A valine on one of the target's helices lay at the heart of this site, with isoleucine, glutamate and phenylalanine side chains from the binder gathered around it. The target was a Cro/C1-type HTH DNA-binding domain-containing protein from Clostridia, possibly a single domain of it, and the binder was a 92-residue minibinder.

Target sequence: MENKMSETIKLVMVKRDMNGKDIADALGCSTQAVYANFKKNAWNETQLRKIAEKLNCELEIGFKLKDTDERF

Starting binder: SNLFRFVSTLDKKVSKKEVPNLAKKVVKQAIEEWKKAGGKAPLIYIDFHFKLLNGEKEDVFIIIEMDKKKVVAFDEDEPLQKIEKEAEKFIN

Modelled complex:
């Protein structure tokens, strides 16, 4: 099964009618690098925030403590 | 409800040159299963798993926008990208 972040990005790309070149432009890298990131699910937070801005999305990242349910 | 998922795993090893034709067959199969399931989801997400002759495991991901009659292959290999237009012919 593909990693959820890479799948989610692809689904939003289809909804926004965007392609790998659009993501590459947003990240300042080659389309080859974008597809490598998709295969490895190798996204850092800076990249995810740039992708979210390009796709006009809110990005949600956080931690929930398993023992207390506290969220950060 | 907005997404129909289709997973296809091939049990045999294949050559890289066979992959574009196999991917087209997988798209056709996914559309047939989507129709059997009621044909209502606007998106089909395809996850195609296989092994190359050297034993290396590969995944091909394809999204179909049924209402726009568009096929999008998420792979940089030119032959896979070129099957998009051919596969769109499977959408009525």
């Amino acid at each position: 099964m593909e990693n959820k972040m890479s799948e989610t990005i692809k689904l939003v790309m289809v909804k926004r009618d965007m392609n790998g070149k659009d993501i590459a432009d947003a990240l300042g890298c080659s389309t080859q690098a974008v597809y490598a990131n998709f295969k490895k699910n190798a996204w850092n937070e800076t990249q995810l925030r740039k992708i979210a801005e390009k796709l006009n999305c809110e990005l949600e990242i956080g931690f929930k403590l398993k023992d207390t349910d506290e969220r950060f | 409800s907005n997404l129909f998922r289709f997973v296809s795993t091939l049990d045999k090893k294949v050559s890289k040159k066979e992959v574009p034709n196999l991917a087209k067959k997988v798209v056709k199969q996914a559309i047939e299963e989507w129709k059997k399931a009621g044909g209502k989801a606007p998106l089909i997400y395809i996850d195609f798993h296989f092994k190359l002759l050297n034993g290396e495991k590969e995944d091909v991901f394809i999204i179909i926008e049924m209402d726009k009659k568009k096929v999008v292959a998420f792979d940089e290999d030119e032959p896979l990208q070129k099957i998009e237009k051919e596969a769109e012919k499977f959408i009525n």

That valine, V14, formed a largely nonpolar patch with L11, M13 and the stem of K10, bordered by the target's acidic E7 and D17. All structures and outcomes here were computed, and none was tested experimentally. Each variant was built on and compared with the reference, the best design up to that point.

## Variant 1: A73V

A73V was predicted to be strongly beneficial and became the reference. Neither side chain, on the binder's strand 4, kept a steady contact with the target, so contacts did not explain the gain. Valine's preference for β-strands may have steadied the sheet.

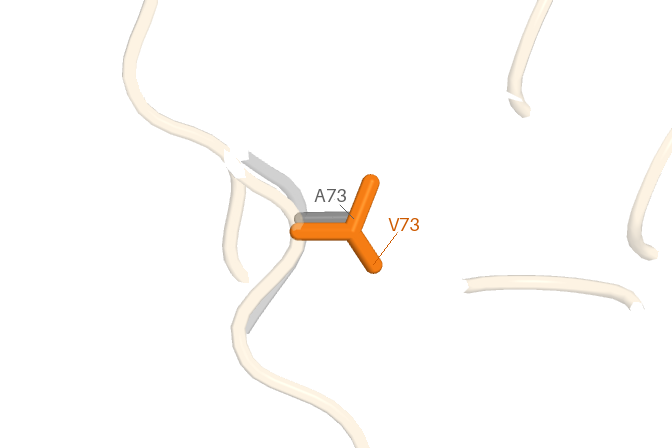
A73V, with the old side chain gray and the new one orange; target residues, blue in close-ups, were too distant to draw here. Each close-up shows one of several predicted models, with close polar atoms joined by dashes; only those that persist from model to model count as bonds in the text.

## Variant 2: E65D and D75A

Together, E65D and D75A scored above the reference, and both were carried forward. On strand 3, the shorter D65 only grazed target V14, against which E65 had rested. In a loop, D75's salt bridge to target K39 gave way to a faint contact between A75 and target Y35. Binder K68 gained a hydrogen bond to the backbone of target K15, while binder Y45 lost one to target K10. Neither mutation could be credited alone.

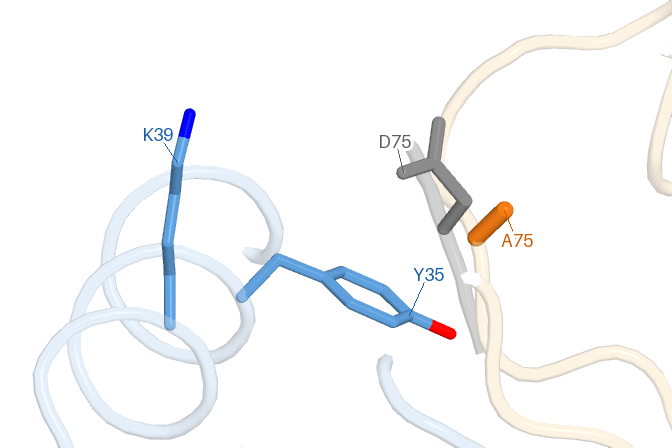
D75A beside target Y35 and K39.

## Variant 3: V72W

V72W was predicted to be neutral, leaving the reference unchanged. On strand 4, tryptophan kept valine's contact with target V14, reached target D17 and hydrogen-bonded to the backbone of target M18. The cost of accommodating so large a ring may have offset these additions.

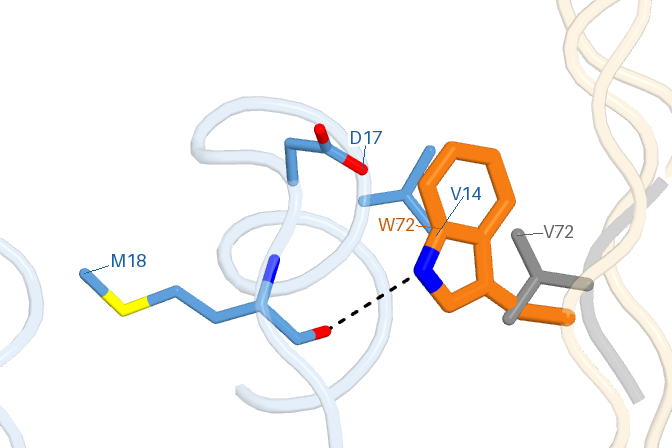
V72W with target V14, D17 and M18.

## Variant 4: Y45L

With Y45L, predicted affinity was much lower. The strand 2 tyrosine had hydrogen-bonded to target E2 and lain against target E7 and L11, whereas leucine retained only E7. The position probably needed the ring's reach, its hydroxyl or both.

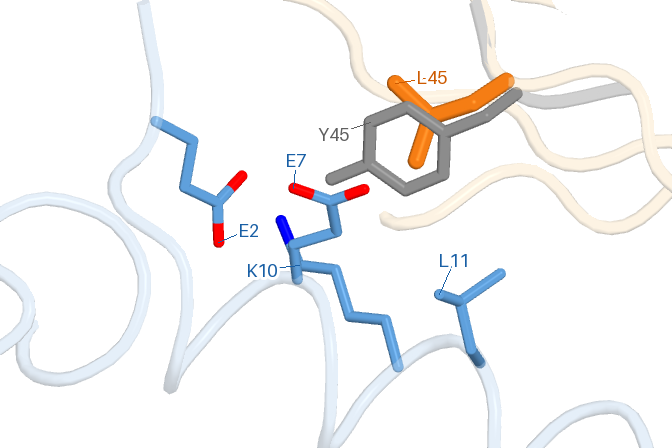
Y45L with target E2, E7, K10 and L11.

## Variant 5: K70A and V72D

The pairing of K70A and V72D was computed to be highly unfavorable. On strand 4, K70 had formed a salt bridge with target D17, and V72 had covered target V14. The variant could not be placed reliably on the target, so its contacts were unknown. Removing a positive charge and adding a negative one near D17 was a plausible cause.

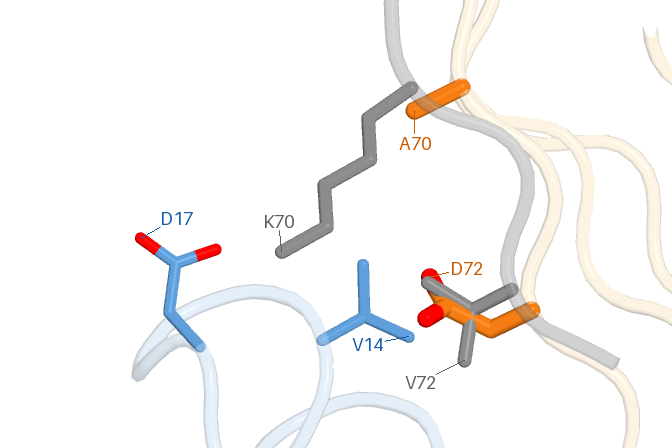
K70A and V72D near target V14 and D17.

## Variant 6: V72Y

V72Y was predicted to be beneficial and joined the reference. Tyrosine preserved the contact with target V14 and added a hydrogen bond to target D17. A ring tipped with a hydroxyl seemed to suit this boundary between nonpolar and charged surface better than the bulkier tryptophan had.

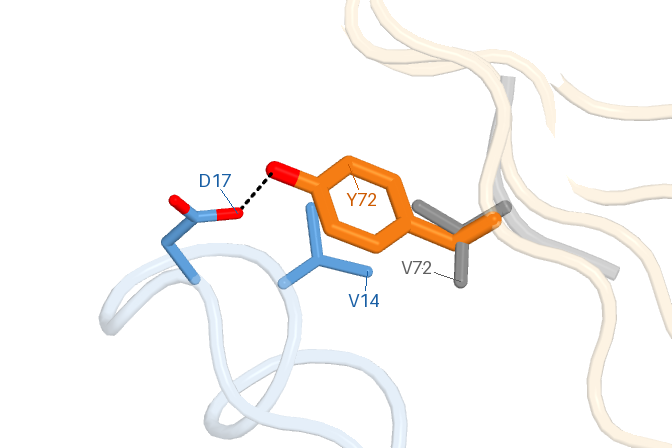
V72Y beside target V14 and D17.

## Variant 7: E58D and F61R

The variant carrying E58D and F61R, both on strand 3, scored far below the reference. D58 kept the salt bridge to target K39, but R61 put a positive charge beside target K10, where phenylalanine had nestled against K10 and E2. Binder Y45 lost its hydrogen bond to target E2, although binder D59 gained a salt bridge and a backbone hydrogen bond with K39. Repulsion was a likely cause, but F61R was not tried alone.

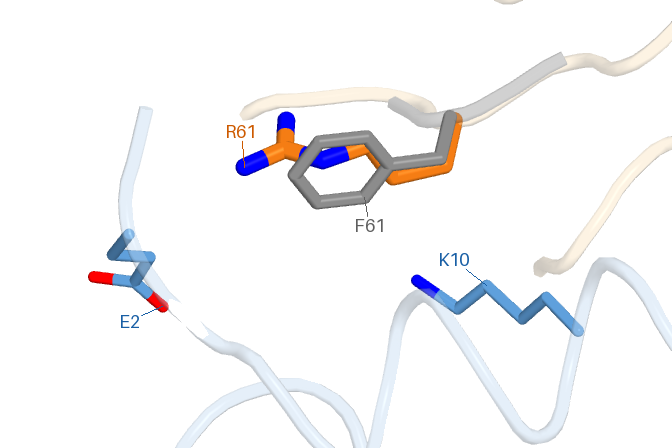
F61R with target E2 and K10.

## Variant 8: D65I

D65I was predicted to be strongly deleterious. Isoleucine sat more closely against target V14 than aspartate had, and binder Y72 settled against target D17. However, binder L3 lost target L11, and binder E76 lost target Q32. Tighter local packing may have shifted the rest of the interface.

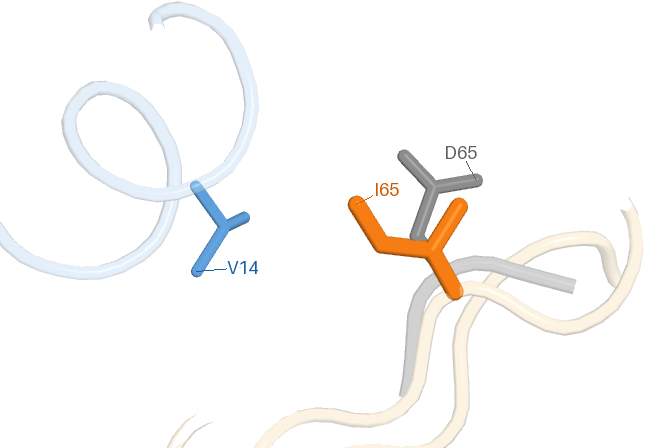
D65I next to target V14.

## Variant 9: K70E and Y72E

Predicted affinity was far lower with K70E and Y72E. The old side chains had engaged target D17 through a salt bridge and a hydrogen bond, and Y72 had also covered target V14. No dependable arrangement of the new complex emerged. As with variant 5, a more acidic strand 4 was probably a poor partner for D17.

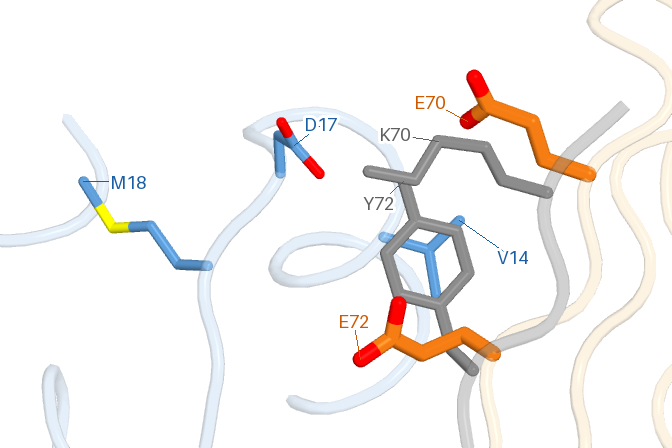
K70E and Y72E near target V14, D17 and M18.

## Variant 10: A75L

A75L was computed to be unfavorable. Like alanine, leucine in this loop only brushed target Y35, so the extra bulk bought little. Elsewhere, binder D65 closed on target V14, and binder D47 came near target E2, a pairing of like charges that may have contributed to the loss.

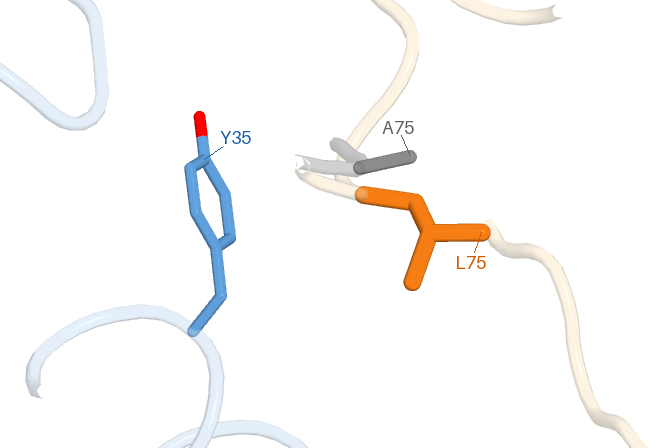
A75L beside target Y35.

## Variant 11: R5H

R5H scored far below the reference. On strand 1, arginine's salt bridge to target E7 dwindled to a marginal contact, presumably because histidine is shorter and mostly uncharged. Binder Y45 traded its contact with target L11 for a hydrogen bond to target K10, and binder Y72 leaned onto target D17.

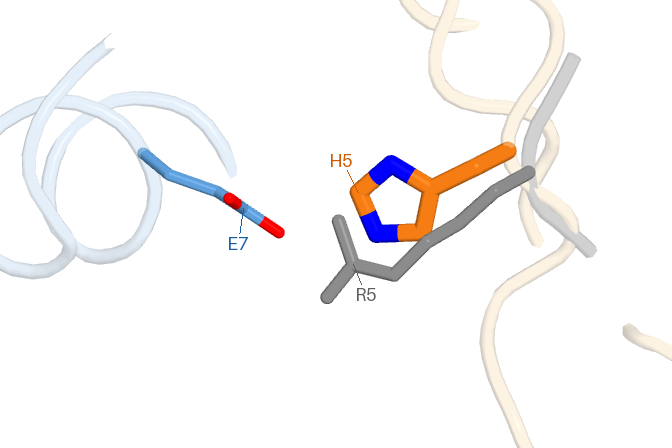
R5H next to target E7.

## Variant 12: E76S

E76S scored about level with the reference and was not kept. Serine met target Q32 and Y35 as glutamate had, suggesting that this loop position needed neither a long side chain nor a charge.

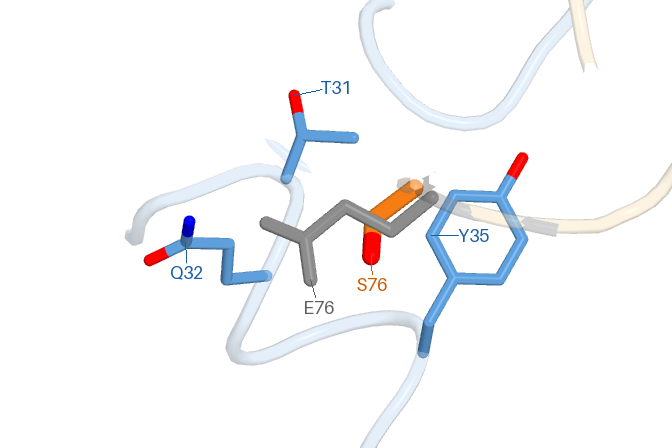
E76S with target T31, Q32 and Y35.

## Variant 13: F74Y

F74Y was computed to be very unfavorable. The loop phenylalanine had lain across target K10, M13 and V14; tyrosine hydrogen-bonded to the K10 backbone but lost V14. Binder Y45 shifted from target L11 to K10, and binder D65 moved against V14. Satisfying the new hydroxyl may have pulled the ring from its nonpolar seat.

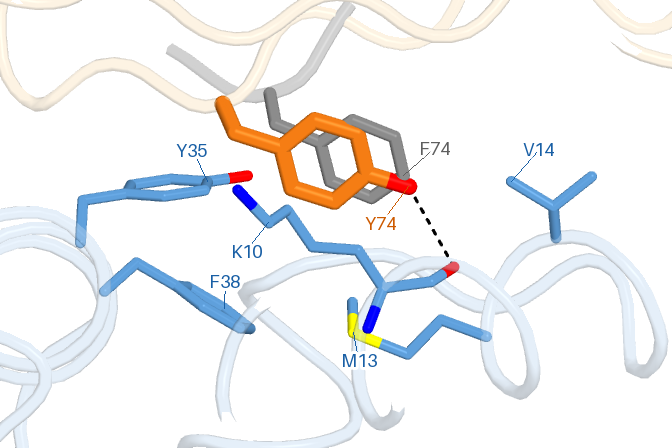
F74Y among target K10, M13, V14, Y35 and F38.

## Variant 14: L43F and A75L

Combining L43F and A75L was predicted to be deleterious. On strand 2, L43 had skimmed target L11 and V14, whereas F43 pressed against V14. L75 again made little contact with target Y35. Since A75L alone had also been unfavorable, the phenylalanine offered no evident rescue, and its own effect remained uncertain.

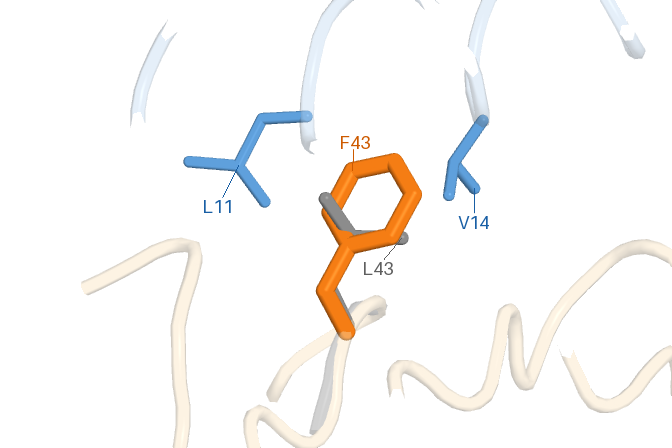
L43F beside target L11 and V14.

## Variant 15: F61N and A75L

With F61N and A75L, predicted affinity was lower. Asparagine replaced the ring's packing against target E2 and K10 with a hydrogen bond to K10, while L75 stayed at the fringe of target Y35. Binder R5 gained a hydrogen bond to target N3, but binder Y45 and E58 lost their links to target E2 and K39, respectively. The presence of A75L obscured any cost of F61N.

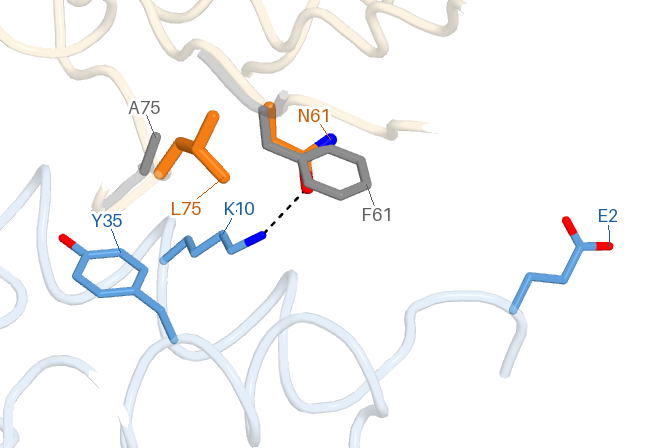
F61N and A75L with target E2, K10 and Y35.

## Variant 16: F74W

F74W was predicted to be highly deleterious. Tryptophan kept phenylalanine's contacts with target K10, M13 and V14 and added target F38, so the contacts offered no clear explanation. Taken with F74Y, the result suggested a space closely fitted to phenylalanine.

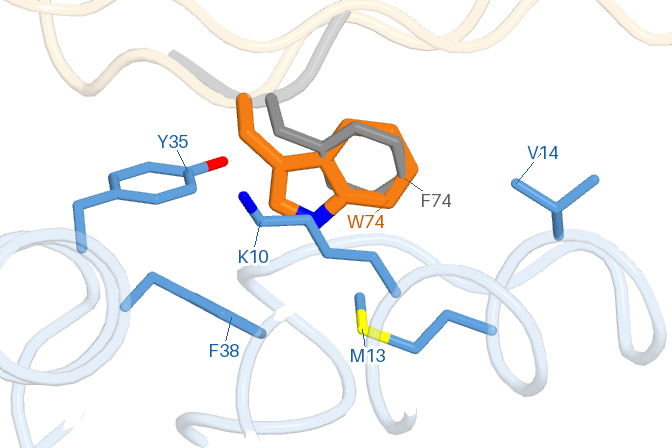
F74W among target K10, M13, V14, Y35 and F38.

## Variant 17: Y45L

Y45L, now in a binder containing Y72, scored below the reference. This time leucine reached both target E7 and L11, while binder F61 gained contact with E7 and binder L3 lost L11. The hydrogen bond to target E2 vanished in both Y45L variants, which pointed to a role for the hydroxyl.

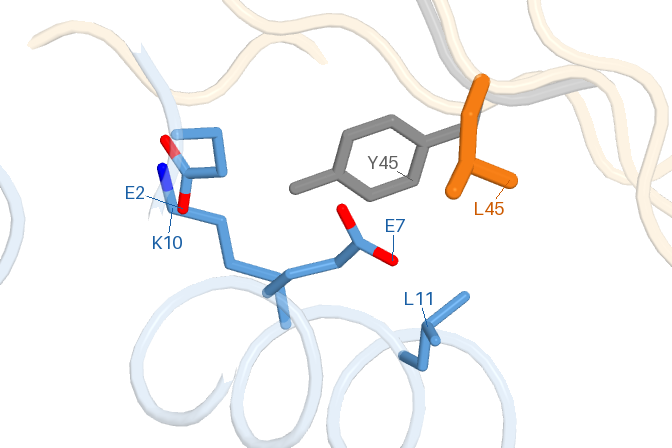
Y45L near target E2, E7, K10 and L11.

## What the target favored

The best design was variant 6, which carried E65D, V72Y, A73V and D75A. It scored far above the start, and its interface was predicted with confidence.

Final binder: SNLFRFVSTLDKKVSKKEVPNLAKKVVKQAIEEWKKAGGKAPLIYIDFHFKLLNGEKEDVFIIIDMDKKKVYVFAEDEPLQKIEKEAEKFIN

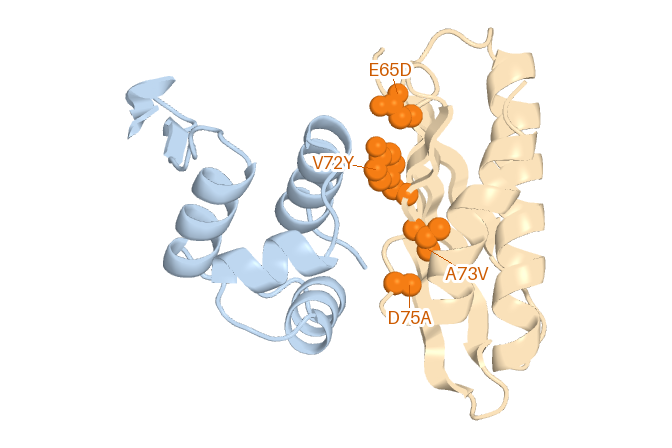
The final complex, with the target pale blue, the binder pale orange and side chains that differ from the start as orange spheres.

The predictions favored a nonpolar center, with binder L3, F61, I63 and F74 together covering target K10, L11, M13 and V14. Phenylalanine was much preferred to larger rings at binder position 74, and valine to alanine at 73, perhaps as support for the strand. Tyrosine suited binder positions 45 and 72, where it joined nonpolar packing to a hydrogen bond with target E2 or D17, respectively.

Around that center, the favored design matched charges: binder R5 with target E7, binder K70 with target D17, and binder E56 and E58 with target K39. Binder K68 held the target backbone at V14 and K15, while binder position 76 tolerated serine. On the binder, the predictions argued against histidine at 5, leucine at 45 or 75 and isoleucine at 65. On the evidence of paired mutations, they also disfavored a positive charge facing target K10 and acidic side chains near target D17.